# Minibinder designs against an HTH hxlR-type domain-containing protein

The target is an HTH hxlR-type domain-containing protein.

Target sequence: MSPSIELNKAKQCAGSYVLAINDTMNVVSGKWKLPIIGALFFGKKRFKELERNIPKITPRMLSKELRDLEMNGIVTRTVYDSVPVTVEYELTRSGQSLTKVLDVMVEWGLEHRENIVGKAV

Starting binder: MTPEEILEELIRRASEMEEKLTRAIEVLKVAKREYPEAREKLQSLEEGVELFRISIRQQKRLIEETYAKVRVAGPEEKRRYTEAVMRVAGMIPN

The predicted pose of the binder on its target:
């Protein structure tokens, strides 16, 4: 296998990883997505329950963020055929697995902090 | 698992998540100081993690209140309380 082909393949993989990392950061960054995920962590909730459980969020912002989380496969919205009609939001399996991202962030940050604190002295 | 054991497991999961979020906040505070060019994004992430932790604490309190009721309830009430919490928490299907 020629060195030129190996280098081009490595460049393609790195570009794909950067895009995937950016997509992950867009889901976990921002003011409201993590609080919404947190509010749903132990169970499904209705819109008004989410609004009440997330300090300072407005209904407009909650609606926007829930649509974004749905499109990214983090939250599902379910309409129940009840009287009155009930709509509930819950985390997908993908949304539940975000704890793995937190674990890696903390592990890396603890190692990096040790290096920074040593240098700052 | 008994109803009490299920609620104890949910409390343990909530406590574990709360600890992870607390450590993440500590890391983010250090990162903001060391990387001032990323401070705005790191500040936004820290605020989100703080609100996540508040939400976990609120849900943990509800589970603990349910556990206290279950401990003094008869067997049928224990089962009903526990099933309701498990269904809301997504541990058993609807």
């Amino acid at each position: 296998m020629s060195p030129s082909i190996e280098l081009n393949k490595a460049k393609q993989c790195a570009g794909s990883y950067v895009l995937a990392i950016n997509d992950t950061m867009n889901v976990v960054s921002g003011k409201w997505k993590l609080p919404i995920i947190g509010a749903l962590f132990f169970g499904k909730k209705r819109f008004k329950e989410l609004e009440r459980n997330i300090p300072k969020i407005t209904p407009r912002m909650l609606s926007k963020e829930l649509r974004d989380l749905e499109m990214n496969g983090i939250v599902t919205r379910t309409v129940y055929d009840s009287v009155p009609v009930t709509v509930e939001y819950e985390l997908t399996r993908s949304g539940q697995s975000l704890t793995k991202v937190l674990d890696v962030m903390v592990e890396w940050g603890l190692e990096h902090r040790e290096n920074i604190v040593g240098k700052a002295v | 698992m008994t109803p009490e054991e299920i609620l104890e497991e949910l409390i343990r999961r909530a406590s574990e998540m709360e600890e992870k979020l607390t450590r993440a906040i500590e890391v983010l505070k250090v990162a903001k100081r060391e990387y001032p060019e990323a401070r705005e994004k790191l500040q936004s992430l820290e605020e989100g993690v703080e609100l996540f932790r508040i939400s976990i604490r609120q849900q943990k309190r509800l589970i603990e209140e349910t556990y206290a009721k279950v401990r003094v309830a008869g067997p049928e009430e224990k089962r009903r309380y526990t099933e309701a919490v498990m269904r809301v928490a997504g541990m058993i299907p609807n």

All structures and binding outcomes here are computed predictions, not assay results.

## 1. R13L and V30Q

In the binder's first helix, R13 rests against target F42 and V30 grazes target R113. The binder carrying R13L and V30Q is predicted to match the starting design, which remains the working design.

L13 only brushes target F42, and Q30 has no stable partner. Binder S55 gains a hydrogen bond to the backbone of target P35, while binder L51 leaves target P55. These shifts may be minor or may cancel out.

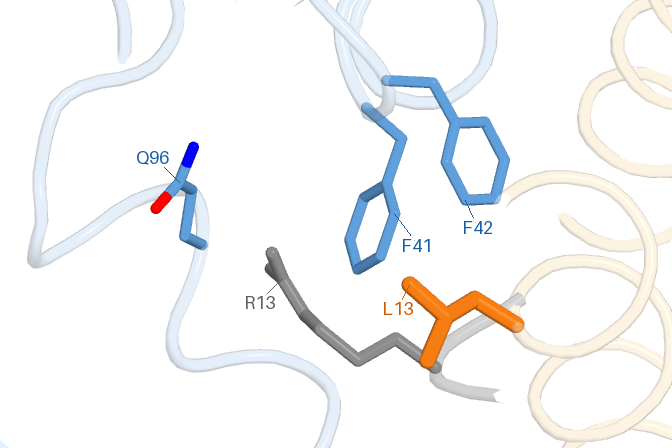
R13L near target F41, F42 and Q96, with the old side chain gray, the new one orange and target residues blue. Each close-up shows one of several predicted models, with close polar atoms joined by dashes; some don't hold up in repeat predictions, and the text doesn't count them.

## 2. S55D

Binder S55, in helix 2, hydrogen-bonds to the backbone of target G38 and A39. Applied to the working design, S55D is predicted to disfavor binding and is dropped.

The complex cannot be modelled reliably. Aspartate is costly to bury and cannot donate a hydrogen bond to a backbone carbonyl, which may explain the decline.

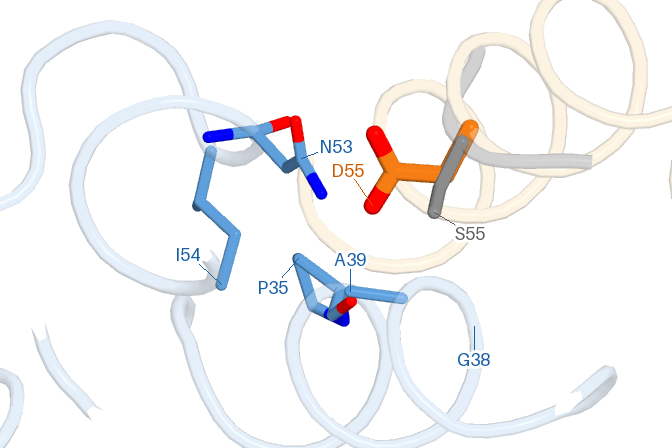
S55D with target P35, G38, A39, N53 and I54.

## 3. V30N

V30N puts a polar amide where the binder's valine lightly touches target R113. With this edit, the binder likely ranks alongside the working design in predicted binding, and valine stays.

N30 makes the same glancing contact. Together with design 1, this suggests that little depends on this side chain.

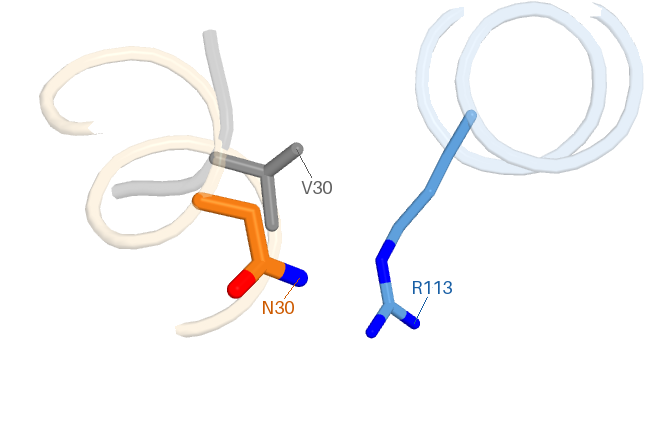
V30N beside target R113.

## 4. S55V

S55V removes the binder hydroxyl that bonds to the backbone of target G38 and A39. The resulting binder is predicted to outperform the working design and takes its place.

V55 packs against target G38, A39 and I54, and binder I63 replaces binder I56 against target F42. The site seems to reward a compact nonpolar group more than serine's hydrogen bonds, consistent with the setback from aspartate.

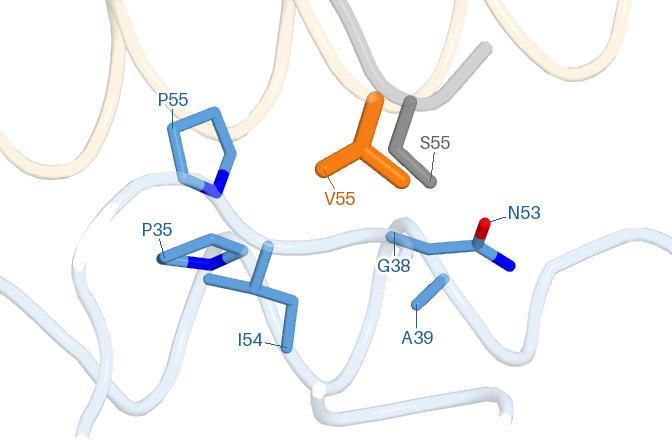
S55V among target G38, A39, I54 and their neighbors.

## 5. Q59M

Binder Q59, one turn along helix 2, hydrogen-bonds to the target backbone at G38 and F42 and lies against target A39 and F42. In the working design, Q59M is expected to weaken binding, so it is not kept.

M59 touches target A39, F42 and N53, but the hydrogen bonds disappear and binder V55 loses target G38. Nonpolar contact apparently cannot replace the amide's polar anchoring.

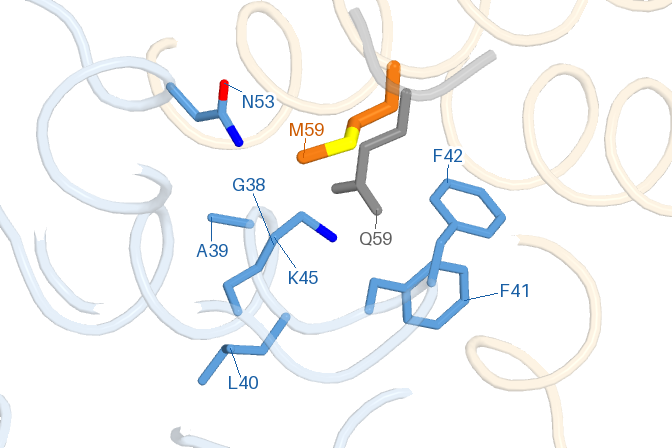
Q59M with target residues including G38, A39, F42 and N53.

## 6. Y35Q

Y35, in a binder loop, hydrogen-bonds to target H112. With Y35Q, predicted binding is about level with the working design, which keeps its tyrosine.

Q35 makes no lasting target contact, so this hydrogen bond appears dispensable.

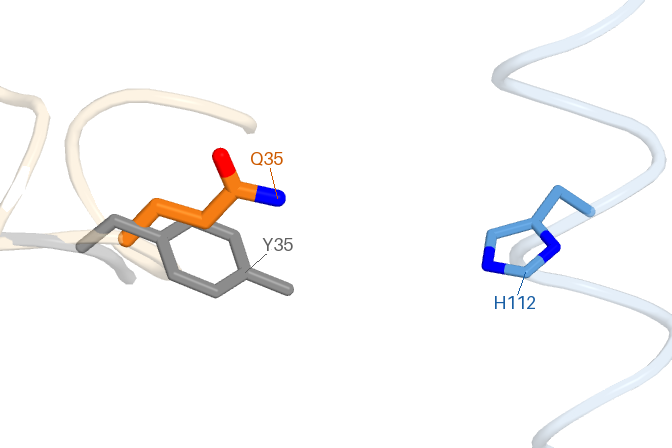
Y35Q beside target H112.

## 7. K20G

Binder K20, in helix 1, lies against target D103 and forms a salt bridge with it. The binder carrying K20G is predicted to fall far short of the working design and is set aside.

No dependable binding arrangement emerges. Glycine removes both the charge and the packing surface, and it may also loosen the helix. Any of these could contribute.

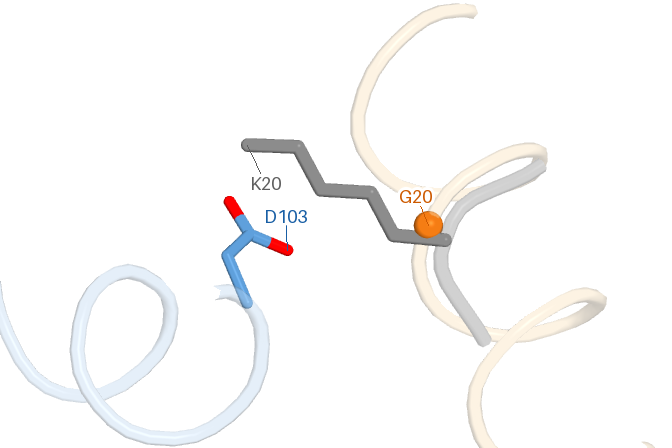
K20G beside target D103.

## 8. R13Y

In the working design, binder R13 only skims target F41 and F42. Applying R13Y is predicted to be binding-neutral, and the edit is not carried forward.

Y13 settles against both target rings. The closer aromatic contact brings no evident benefit, and the contacts alone do not explain why.

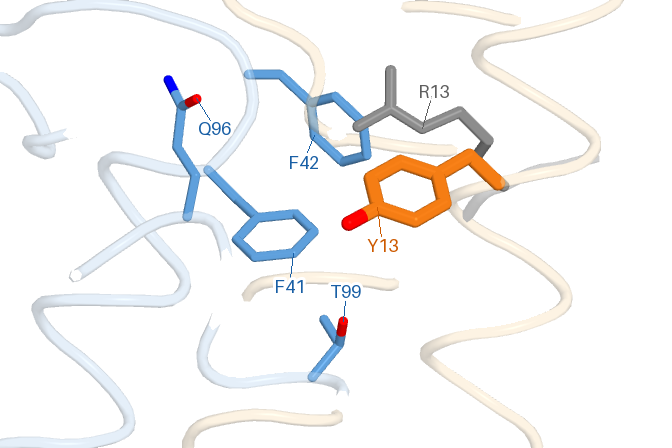
R13Y with target F41, F42, Q96 and T99.

## 9. Q59V

Q59V replaces the binder glutamine that bonds to the target backbone at G38 and F42 and contacts target A39. With it, the binder likely ranks far below the working design in predicted binding, so glutamine stays.

The binder's placement becomes uncertain. Like methionine, valine has no side-chain hydrogen bonding, and its shorter reach probably sacrifices packing too.

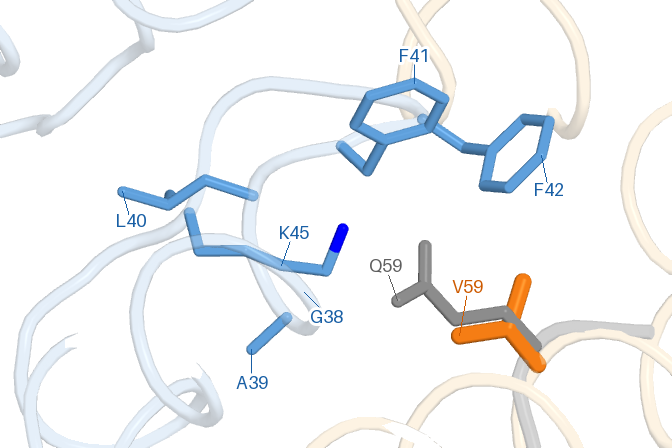
Q59V with target residues including G38, A39 and F42.

## 10. V30L and F52I

Binder V30 grazes target R113, while binder F52, in helix 2, sits against target L34, G38 and L102. The binder carrying V30L and F52I is predicted to underperform the working design by a wide margin. Neither edit is kept.

There is no trustworthy model of the new contacts. Position 30 tolerates other edits, so losing the broad aromatic ring is the likelier cause, although F52I is not tested alone.

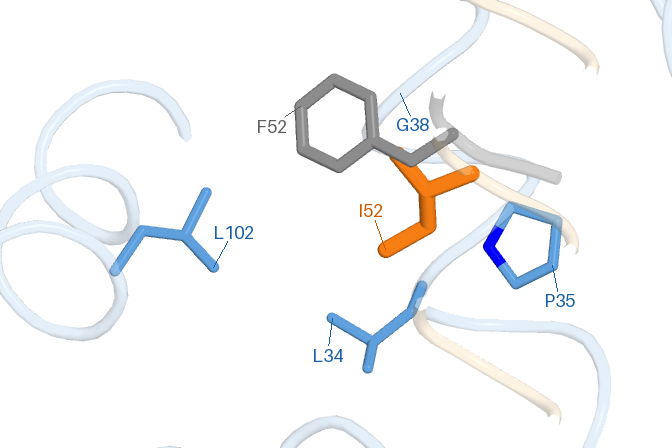
F52I with target L34, P35, G38 and L102.

## 11. L10I

Binder L10, in helix 1, leans on target F42. Applied to the working design, L10I leaves predicted binding about the same and is not adopted.

I10 still meets target F42. Binder L21 gains contact with target L102, while binder I63 loses target F42. The two similarly sized hydrophobic residues seem interchangeable at position 10.

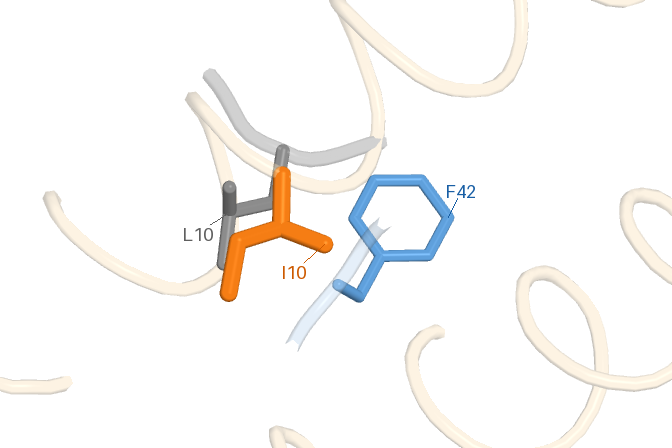
L10I beside target F42.

## 12. E47Q and N94W

Binder E47, in helix 2, lies along target K31 in a salt bridge, and the binder's terminal N94 has no consistent partner. With E47Q and N94W, the binder is expected to rank alongside the working design, which stays unchanged.

Q47 scarcely reaches target K31, and W94 finds no stable contact. The salt bridge may add little because water competes for its charges.

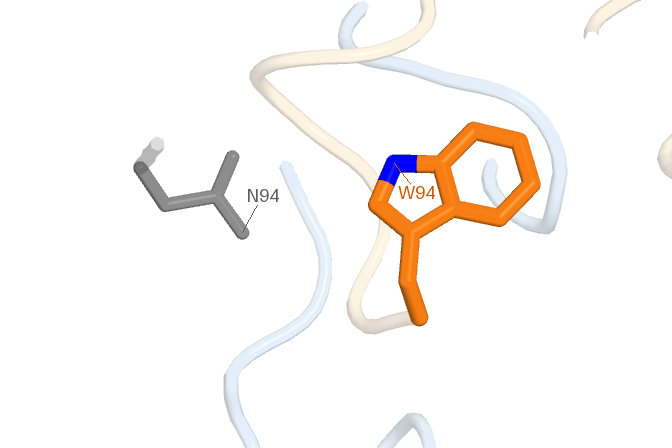
N94W, with the old binder laid onto the new pose and no target residue close enough to draw.

## 13. E26H

Binder E26, in helix 1, forms a salt bridge with target R113. The binder carrying E26H is predicted to bind about as well as the working design, and glutamate is retained.

H26 has no persistent target contact, and binder E34 parts from target I116. Neither lost interaction appears essential.

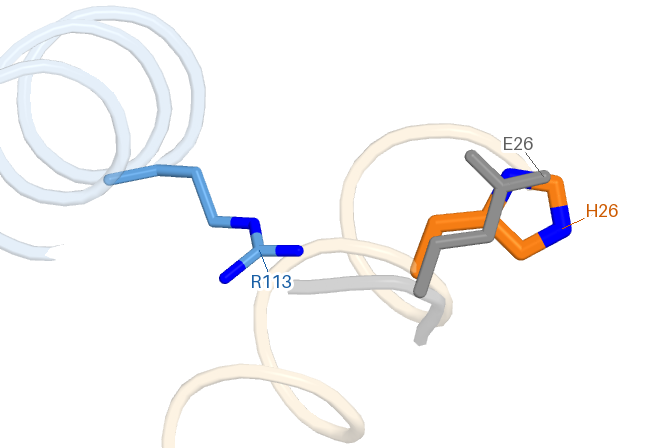
E26H beside target R113.

## 14. L10I and A14V

Binder L10 and A14, a helical turn apart, both touch target F42. Applied together, L10I and A14V are predicted to disfavor binding and are discarded.

V14 contacts target F42, but I10 no longer does, and binder L21 gains target L102. Since L10I alone is neutral, A14V looks responsible, at least in this pairing. Its branched side chain may crowd the target ring.

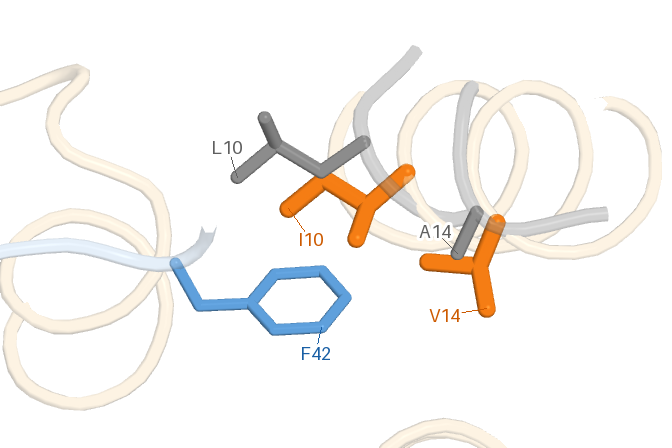
A14V and L10I around target F42.

## 15. E26K and F52H

Binder E26 pairs with target R113, and binder F52 covers target L34, G38 and L102. With E26K and F52H, predicted binding ranks far below that of the working design, and both edits are dropped.

The model cannot place the binder with confidence. Histidine may be too polar for the leucine-lined patch, and lysine may repel target R113. This design does not separate the effects.

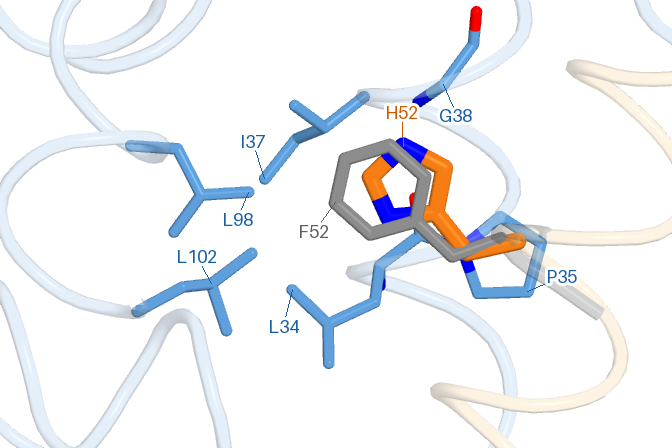
F52H with target residues including L34, G38 and L102.

## 16. V55K

Binder V55 nestles against target G38, A39 and I54. The binder carrying V55K is predicted to bind far less well than the working design, so valine stays.

No reliable complex results. Lysine probably forces length and charge into a snug, nonpolar site, where charges of both signs have now fared poorly.

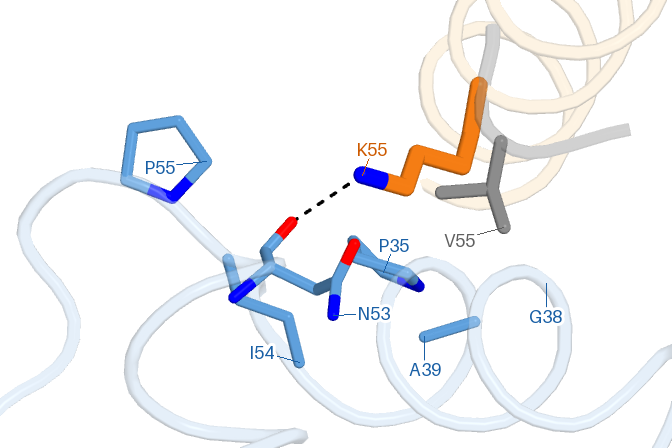
V55K among target G38, A39, I54 and their neighbors.

## 17. E26G and Q59Y

Binder E26 bridges to target R113, while binder Q59 bonds to the target backbone at G38 and F42 and contacts target A39. Applied to the working design, E26G and Q59Y are predicted to favor binding, and both are carried forward.

G26 makes no regular target contact. Y59 hydrogen-bonds to target K45, N53 and the A39 backbone, and presses against target A39, F42 and K45. Binder R13 and A89 gain packing with target F42, and A89 adds a backbone-to-backbone hydrogen bond with target G43. Tyrosine plausibly helps by combining reach with the hydrogen bonding that methionine and valine lack, but neither edit is tested alone.

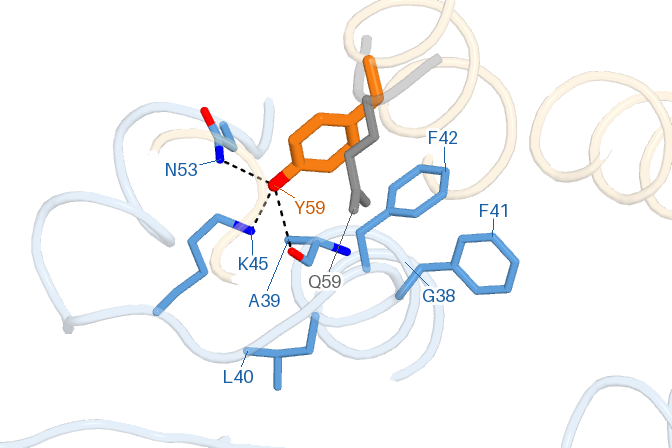
Q59Y with target residues including A39, F42, K45 and N53.

## 18. Y35H and I63L

Binder Y35 hydrogen-bonds to target H112, and binder I63, in helix 2, rests on target F42. With Y35H and I63L, the binder likely ranks far below the working design in predicted binding. Neither edit is retained.

The new contacts are too uncertain to read. The earlier tolerance of Y35Q casts suspicion on the altered shape beside target F42, but histidine could also be at fault.

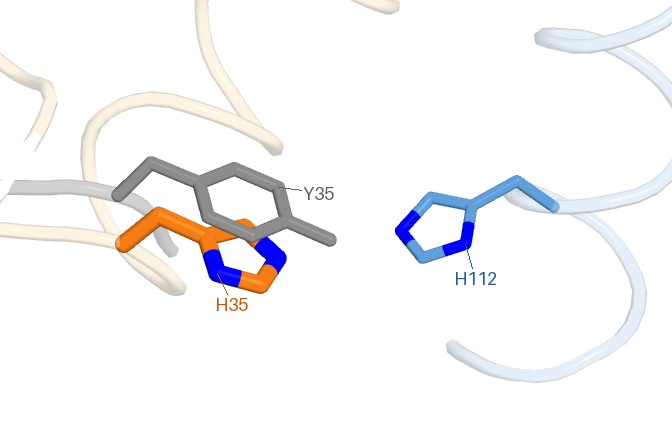
Y35H beside target H112.

## 19. A89L

Binder A89, in helix 3, touches target F42, and its backbone hydrogen-bonds to target K45 and the backbone of target G43. The binder carrying A89L is predicted to far outperform the working design and replaces it.

L89 keeps those interactions, and binder Y59 gains packing against target N53. Leucine may bury more of target F42, though the largely unchanged contacts do not fully explain so large a gain.

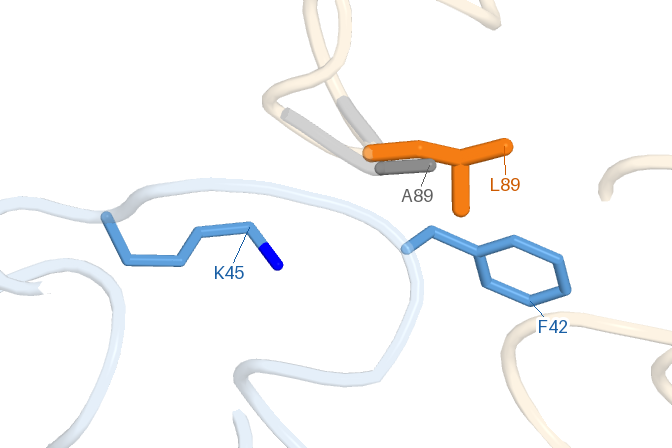
A89L with target F42 and K45.

## What this target wants from a binder

The best design overall carries E26G, S55V, Q59Y and A89L. Its interface is modelled with confidence, and it is predicted to bind far better than the start.

Final binder: MTPEEILEELIRRASEMEEKLTRAIGVLKVAKREYPEAREKLQSLEEGVELFRIVIRQYKRLIEETYAKVRVAGPEEKRRYTEAVMRVLGMIPN

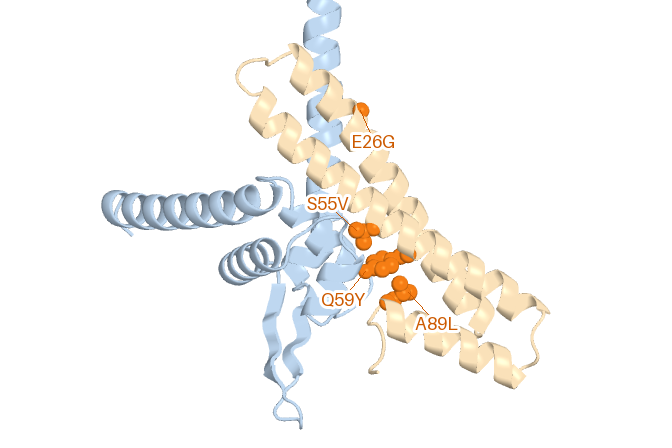
The whole final complex, with the target pale blue, the binder pale orange and side chains that differ from the start as orange spheres.

The predictions favor surrounding target F42 with nonpolar surface from binder L10, Y59, I63, L89 and M91, with leucine much preferred to alanine at 89. Along binder helix 2, they favor a compact hydrophobic residue at 55 and a long side chain able to hydrogen-bond at 59. Tyrosine at 59, phenylalanine at 52 and isoleucine at 63 look suitable, though that evidence comes from paired edits. In helix 1, they favor keeping K20 opposite target D103 and a small residue at 14.

Binder positions 13, 26, 30, 35, 47 and 94 each tolerate at least one substitution. The predictions argue against charge at 55, purely nonpolar residues at 59, glycine at 20 and, more tentatively, extra bulk at 14.